# Nanobody mutations against a CXXX repeat peptide modification system protein

The target is a CXXX repeat peptide modification system protein from Bacillota, possibly a single domain of it.

Target sequence: MDQKVVWELSEEDSNEIQDLFERKIALENLVKIVDLKDSDIYEKLLKDYGKTIREFEDWWKTKSSEYKWEGSNWWVDFTKNQVLTKV

Starting nanobody, numbered sequentially along the chain: QVQLVESGGGLVQAGGSLRLSCAASGFTFDVWRMEWYRQAPGKEREGLALIRSKGHGTRYADSVKGRFTISRDNAKNTVYLQMNSLKPEDTAVYYCNVIVGVSPDGAYNYWGQGTQVTVSA

The predicted pose of the binder on its target:
Amino acid sequence: MDQKVVWELSEEDSNEIQDLFERKIALENLVKIVDLKDSDIYEKLLKDYGKTIREFEDWWKTKSSEYKWEGSNWWVDFTKNQVLTKV
Amino acid sequence: QVQLVESGGGLVQAGGSLRLSCAASGFTFDVWRMEWYRQAPGKEREGLALIRSKGHGTRYADSVKGRFTISRDNAKNTVYLQMNSLKPEDTAVYYCNVIVGVSPDGAYNYWGQGTQVTVSA
């Protein structure tokens, strides 16, 4: 499968998307296991999860538009701080 | 290319302990996240433990919490799963998984080939 590097992320931008991804995963797991008898906590977790998803999606939208990334189906390689697309 | 090699599986009596290893190669060490999974015959693959690539923290499935411990040795590019108080229901093939990237739709990852753990009554 051929892939093309379309962007070299700064350390700051790479850390940002890593933190968003980890927060997204953590909230997904918490929502699945929270005690439904405590509906106030459950609703707060759902609100935080929704915000995190929007921030995660906005990161991709903002960066791809701002830096004019070629292609689509982008992914970040954390080992090299690079953005790639399938060619 | 990324390679993951699990080891340390085997046959153990109930109540016993095993330490699994997952040796990683083919990427720059400082930016990765490791997860352990298992799959028993006829069942879906089950996530067990994770250790983060940045920041502190581990997470465990309820079924293994308090009995299993995930750790990493950065100098050896190796992640461990210490399994204590083993039960026959822990019998499964154990896999490690490394997350090396992310897309809008999810994680970009690699799997090892697995190591068999069998716990006798």

All structures here are predictions, and every binding outcome is computed from them rather than measured.

## The CDR1 and CDR3 loops

Problem: What happens when G101→M adds a long side chain to the binder's CDR3?

Solution: Predicted affinity falls sharply, so the starting design remains the parent. G101 only grazes target W75, V76 and F78, and the variant has no reliable pose to inspect. Glycine's small size or backbone freedom may suit this stretch.

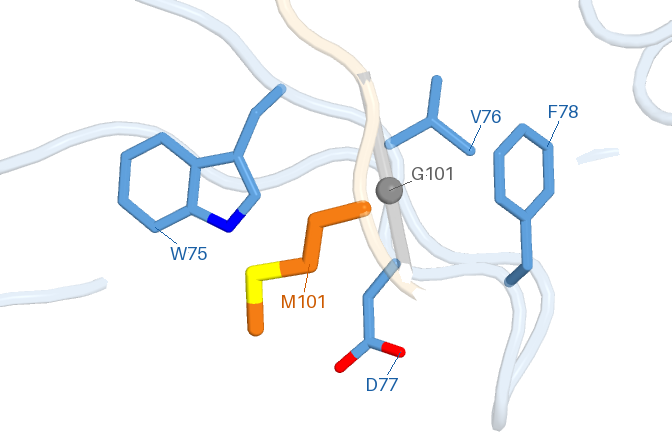
G101→M near target W75, V76, D77 and F78, with the old side chain gray, the new one orange and target residues blue. The close-ups each come from a single predicted structure, whose polar contacts are dashed; the text counts only contacts that most of the models share.

Problem: How does V31→P, in CDR1, affect the complex?

Solution: The modelled interaction gets stronger, and this variant becomes the parent. V31 brushes target T79, while proline makes no steady contact. The gains lie nearby: binder T28 forms a backbone hydrogen bond with T79, and binder F29 packs against target K80 and N81. Proline probably helps indirectly, by shaping the loop.

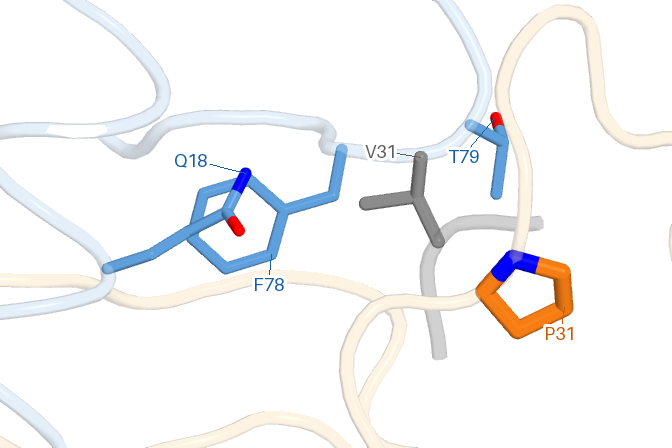
V31→P with target Q18, F78 and T79.

Problem: What follows from G26→N + F29→Y in CDR1, together with Y108→W in CDR3?

Solution: Predicted affinity rises greatly, and all three mutations enter the parent. The pose shifts, and residue 29 leaves target K80 and N81 for Q3, W75 and L84, a surface suited to a broad ring. W108 lies against W75 as tyrosine did, and N26 has no steady contact.

Binder I99 gains target F21 and V100 gains W75, while CDR1 releases T79 and binder R52 loses packing on target E22. No mutation can take the credit alone.

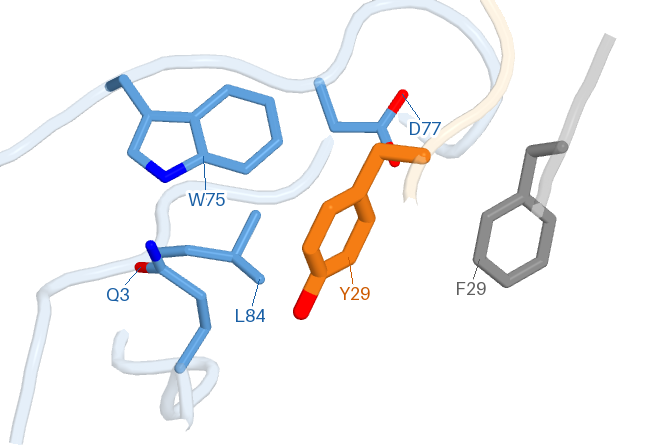
F29→Y with target Q3, W75, D77 and L84, the old binder laid onto the new pose.

Problem: What does G106→R do in CDR3?

Solution: It is predicted to destabilize the complex severely and is discarded. G106 lightly touches target F21 and F56, whereas arginine finds no lasting partner. The pose shifts, with binder Y29 leaving target Q3, W75 and L84 and CDR1 returning to T79. A bulky, charged side chain probably fits poorly beside these rings.

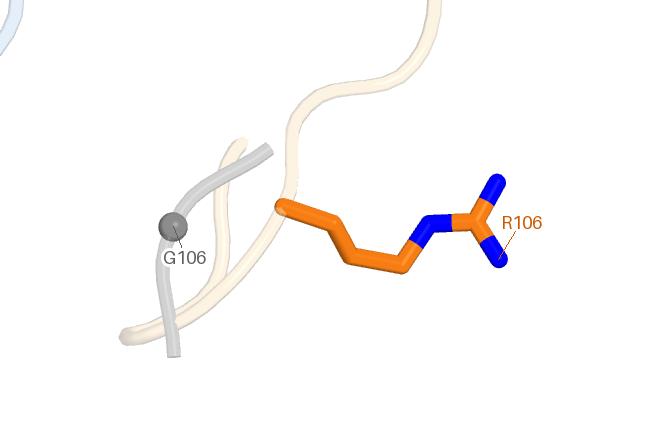
G106→R, with no target residue close enough to draw.

## Around binder position 29

Problem: How does flexible methionine compare with tyrosine in Y29→M?

Solution: The modelled interaction gets much weaker, and the parent stays. M29 holds none of tyrosine's contacts with target Q3, W75 and L84. In the shifted pose, binder W32 loses target F21 and V100 loses W75, despite new contacts with T79 and D19. Hydrophobicity alone seems insufficient here.

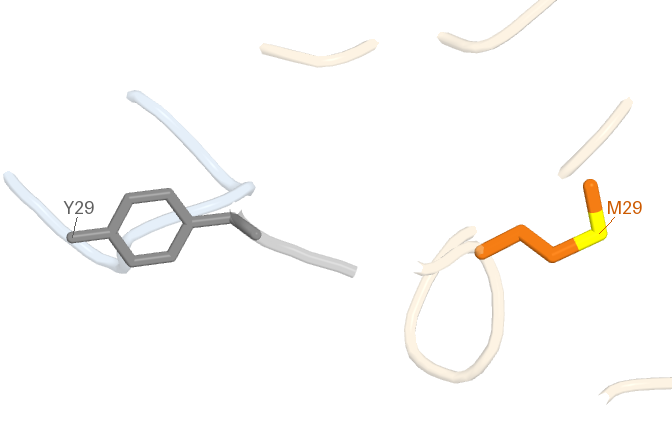
Y29→M, the old binder laid onto the new pose, with no target residue in drawing range.

Problem: What comes of Y29→R + P31→A in CDR1, plus R52→F in CDR2?

Solution: Predicted affinity drops steeply, so none is kept. The pose changes, and R29 trades tyrosine's site for a salt bridge with target E11, hydrogen bonds to N81 and the F78 backbone, and packing on T79. A31 has no steady contact. F52 rests on target E22 but cannot reproduce arginine's salt bridge, and binder I99 and V100 lose target F21 and W75. The new polar contacts apparently do not repay these losses.

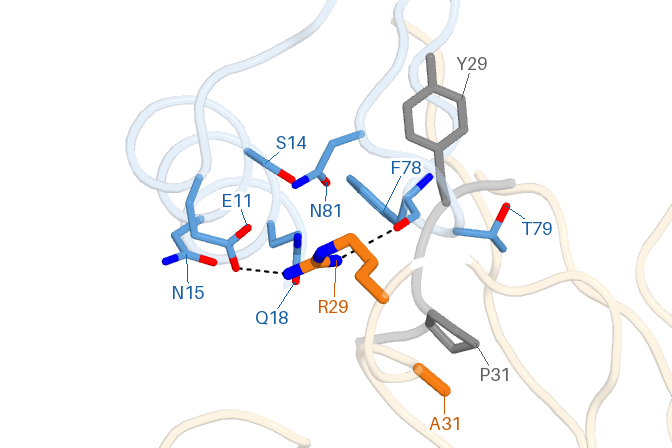
Y29→R + P31→A with target E11, Q18, F78, T79 and N81, the old binder laid onto the new pose.

Problem: What is the effect of a negative charge, Y29→E?

Solution: The variant is predicted to destabilize the complex greatly and is dropped. E29 touches target T79 instead of Q3, W75 and L84. Binder W32, V100 and V102 gain contacts elsewhere, but the I99 contact with target F21 and the V100 contact with W75 disappear. Glutamate seems a poor match for tyrosine's largely nonpolar site.

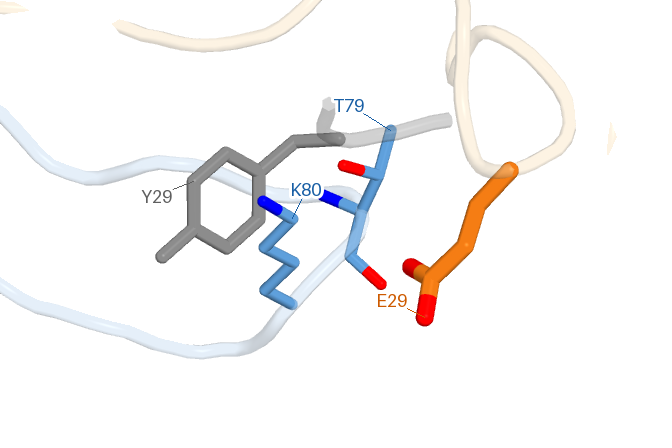
Y29→E with target T79 and K80, the old binder laid onto the new pose.

Problem: How does a small, rigid ring perform in Y29→P?

Solution: The modelled interaction weakens greatly, leaving the parent in place. Proline keeps target W75 but not Q3 or L84, and binder V100 also loses W75. This ring is probably too short to span the site.

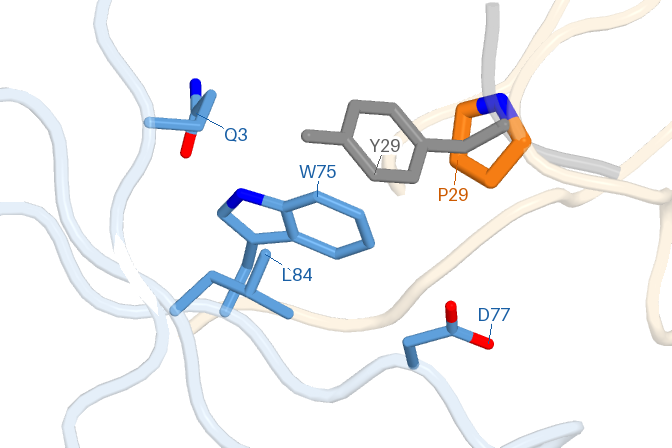
Y29→P with target Q3, W75, D77 and L84.

## CDR2 and the target's W75 surface

Problem: What results from K54→V in CDR2 with S103→W + W108→Y in CDR3?

Solution: Predicted affinity falls a long way, and the variant is rejected. In the parent, K54 hydrogen-bonds to the backbone of target T79, while S103 and W108 lie against W75. Valine has no side-chain donor, and tryptophan may crowd position 103, but without a dependable pose the cause stays open.

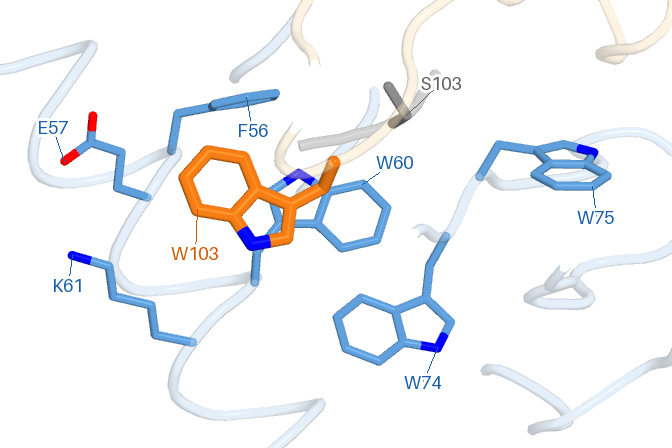
S103→W with target F56, E57, W60, K61, W74 and W75.

Problem: How do R52→K + S53→A in CDR2 and A107→E in CDR3 fare?

Solution: Together they are predicted to destabilize the complex strongly, so the parent stands. K52 retains the salt bridge with target E22, A53 loses only a faint touch on T79, and E107 still packs on F21. Binder V102 even gains target W60. The contacts do not explain the result, though a charge against F21 could be costly.

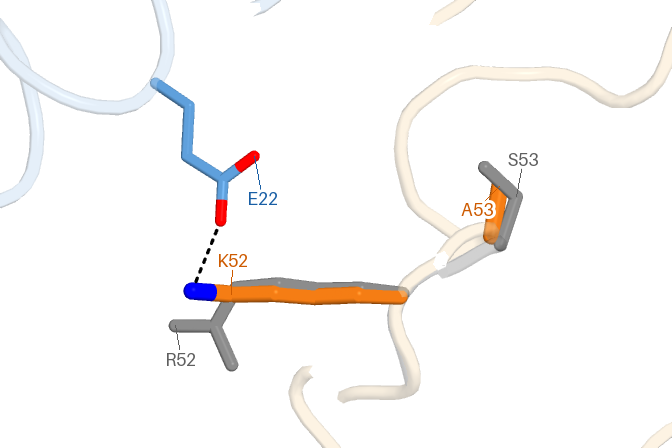
R52→K + S53→A with target E22, the old binder laid onto the new pose.

Problem: What does a small amide offer in Y29→N?

Solution: The modelled interaction becomes far weaker, and tyrosine stays. N29 hydrogen-bonds to target Q3 and D77 and still touches W75, but gives up packing on Q3 and L84. Broad aromatic coverage appears to be worth more than these bonds.

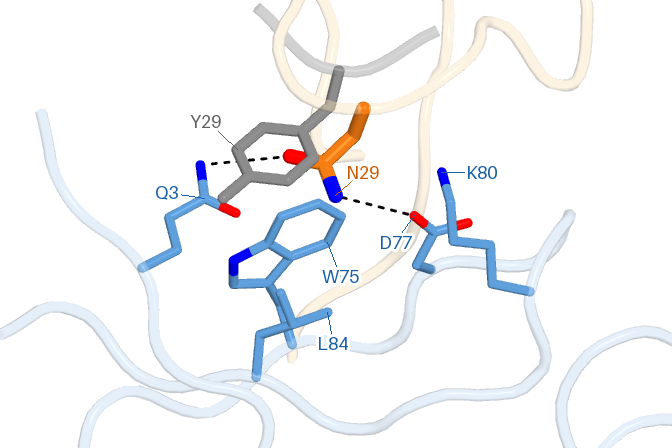
Y29→N with target Q3, W75, D77, K80 and L84.

## CDR3 and the target's aromatic residues

Problem: What happens with R52→H in CDR2 and V100→W + P104→I in CDR3?

Solution: Predicted affinity falls heavily, and nothing carries forward. H52 only skims target E22, losing the salt bridge. W100 exchanges packing on W75 for a backbone hydrogen bond with F78, while I104 keeps proline's contact with W60. Binder Y29 also loses target Q3 and W75, so the damage may have several sources.

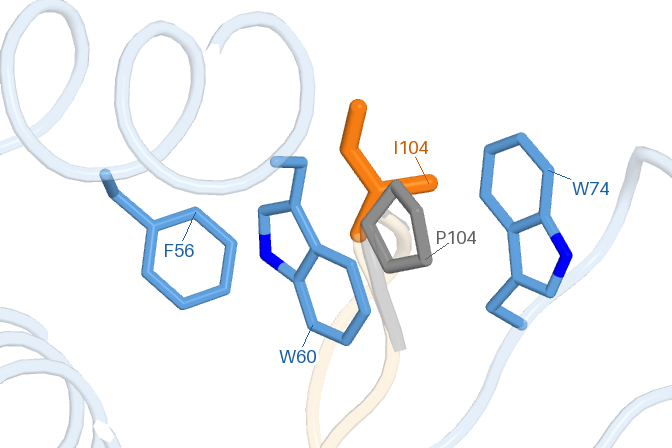
P104→I with target F56, W60 and W74.

Problem: How does the complex respond to larger CDR3 side chains, G101→Y + V102→M + P104→Y?

Solution: The modelled interaction gets considerably weaker, so the parent is retained. Each new residue adds contacts: Y101 packs on target W75 and D77, M102 extends to I17, W60 and V76, and Y104 adds E57. However, binder Y29 and V100 lose W75, and I99 loses F21. The added bulk plausibly displaces more useful packing.

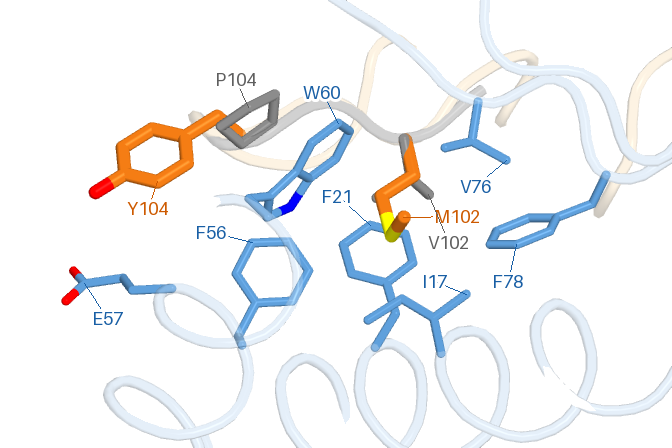
V102→M + P104→Y with target I17, F21, F56, E57, W60, V76 and F78.

Problem: What is the outcome of Y29→L in CDR1 with S103→Y + G106→D in CDR3?

Solution: The set is predicted to destabilize the complex severely and is set aside. It removes the ring spanning target Q3, W75 and L84, enlarges a small residue against W75, and introduces a charge where glycine borders F21 and F56. Any of these could matter, and no trustworthy pose emerges to distinguish them.

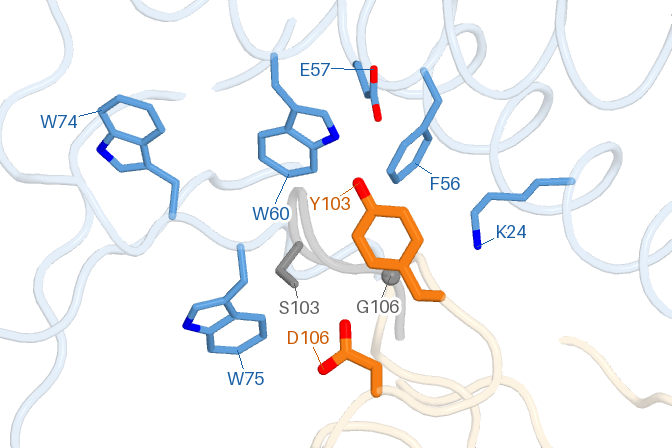
S103→Y + G106→D with target K24, F56, E57, W60, W74 and W75, the variant laid onto the parent's pose.

Problem: What do R52→T in CDR2 and A107→I + W108→I in CDR3 bring?

Solution: Predicted affinity declines sharply, and the parent is unchanged. T52 loses the salt bridge to target E22. The isoleucines maintain contact with F21 and W75, but the pose shifts and binder Y29 leaves its site for target T79. Preserving local hydrophobic contacts apparently does not guarantee the overall fit.

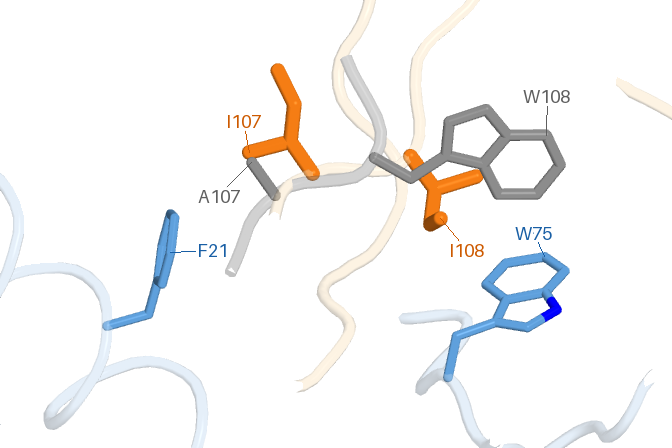
A107→I + W108→I with target F21 and W75.

Problem: What does shortening a CDR3 side chain through I99→A do?

Solution: The modelled interaction gets much weaker, and isoleucine is kept. I99 packs against target F21, whereas alanine makes no steady contact. With no other contact changing, this hydrophobic packing probably matters in its own right.

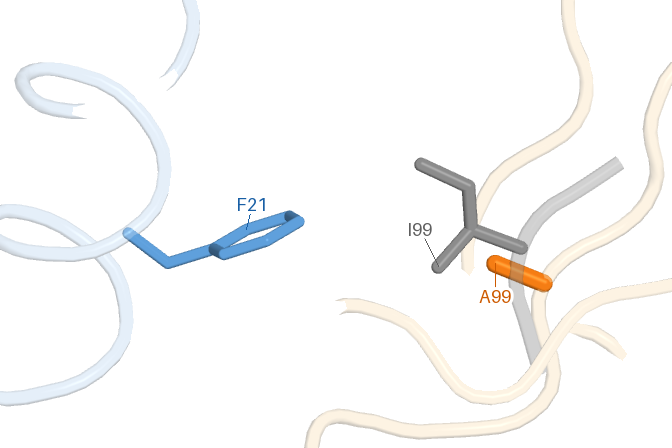
I99→A with target F21.

## What this target wants

The best design carries G26→N + F29→Y + V31→P + Y108→W. Its interface is confidently modelled, and its predicted affinity is far above that of the start.

Final sequence: QVQLVESGGGLVQAGGSLRLSCAASNFTYDPWRMEWYRQAPGKEREGLALIRSKGHGTRYADSVKGRFTISRDNAKNTVYLQMNSLKPEDTAVYYCNVIVGVSPDGAWNYWGQGTQVTVSA

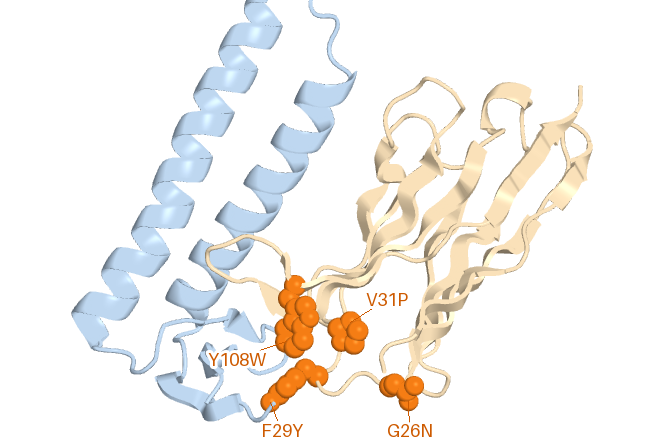
The final complex, with the target pale blue, the binder pale orange and side chains that differ from the start as orange spheres.

The predictions favor covering two aromatic areas of the target. Around target W75, they favor tyrosine at binder position 29, which also reaches Q3 and L84, supported by V100, a small S103 and an aromatic W108. Around target F21, they favor nonpolar packing from binder W32, I99, V102 and A107. V102 also meets target F56 and F78 and pairs its backbone with V76, while P104 covers W60. Single mutations support Y29 and I99 most directly, along with proline at 31 and glycine at 101 and 106.

Polar contacts complete the modelled interface: positively charged binder R33 and R52 pair with target E22, and binder K54 bonds to the T79 backbone, although their separate contributions are untested.

The predictions argue against giving up the ring at 29, shortening 99, or enlarging the glycines at 101 and 106. They also disfavor the combinations tried that add bulk or charge to CDR3, even when these create new contacts.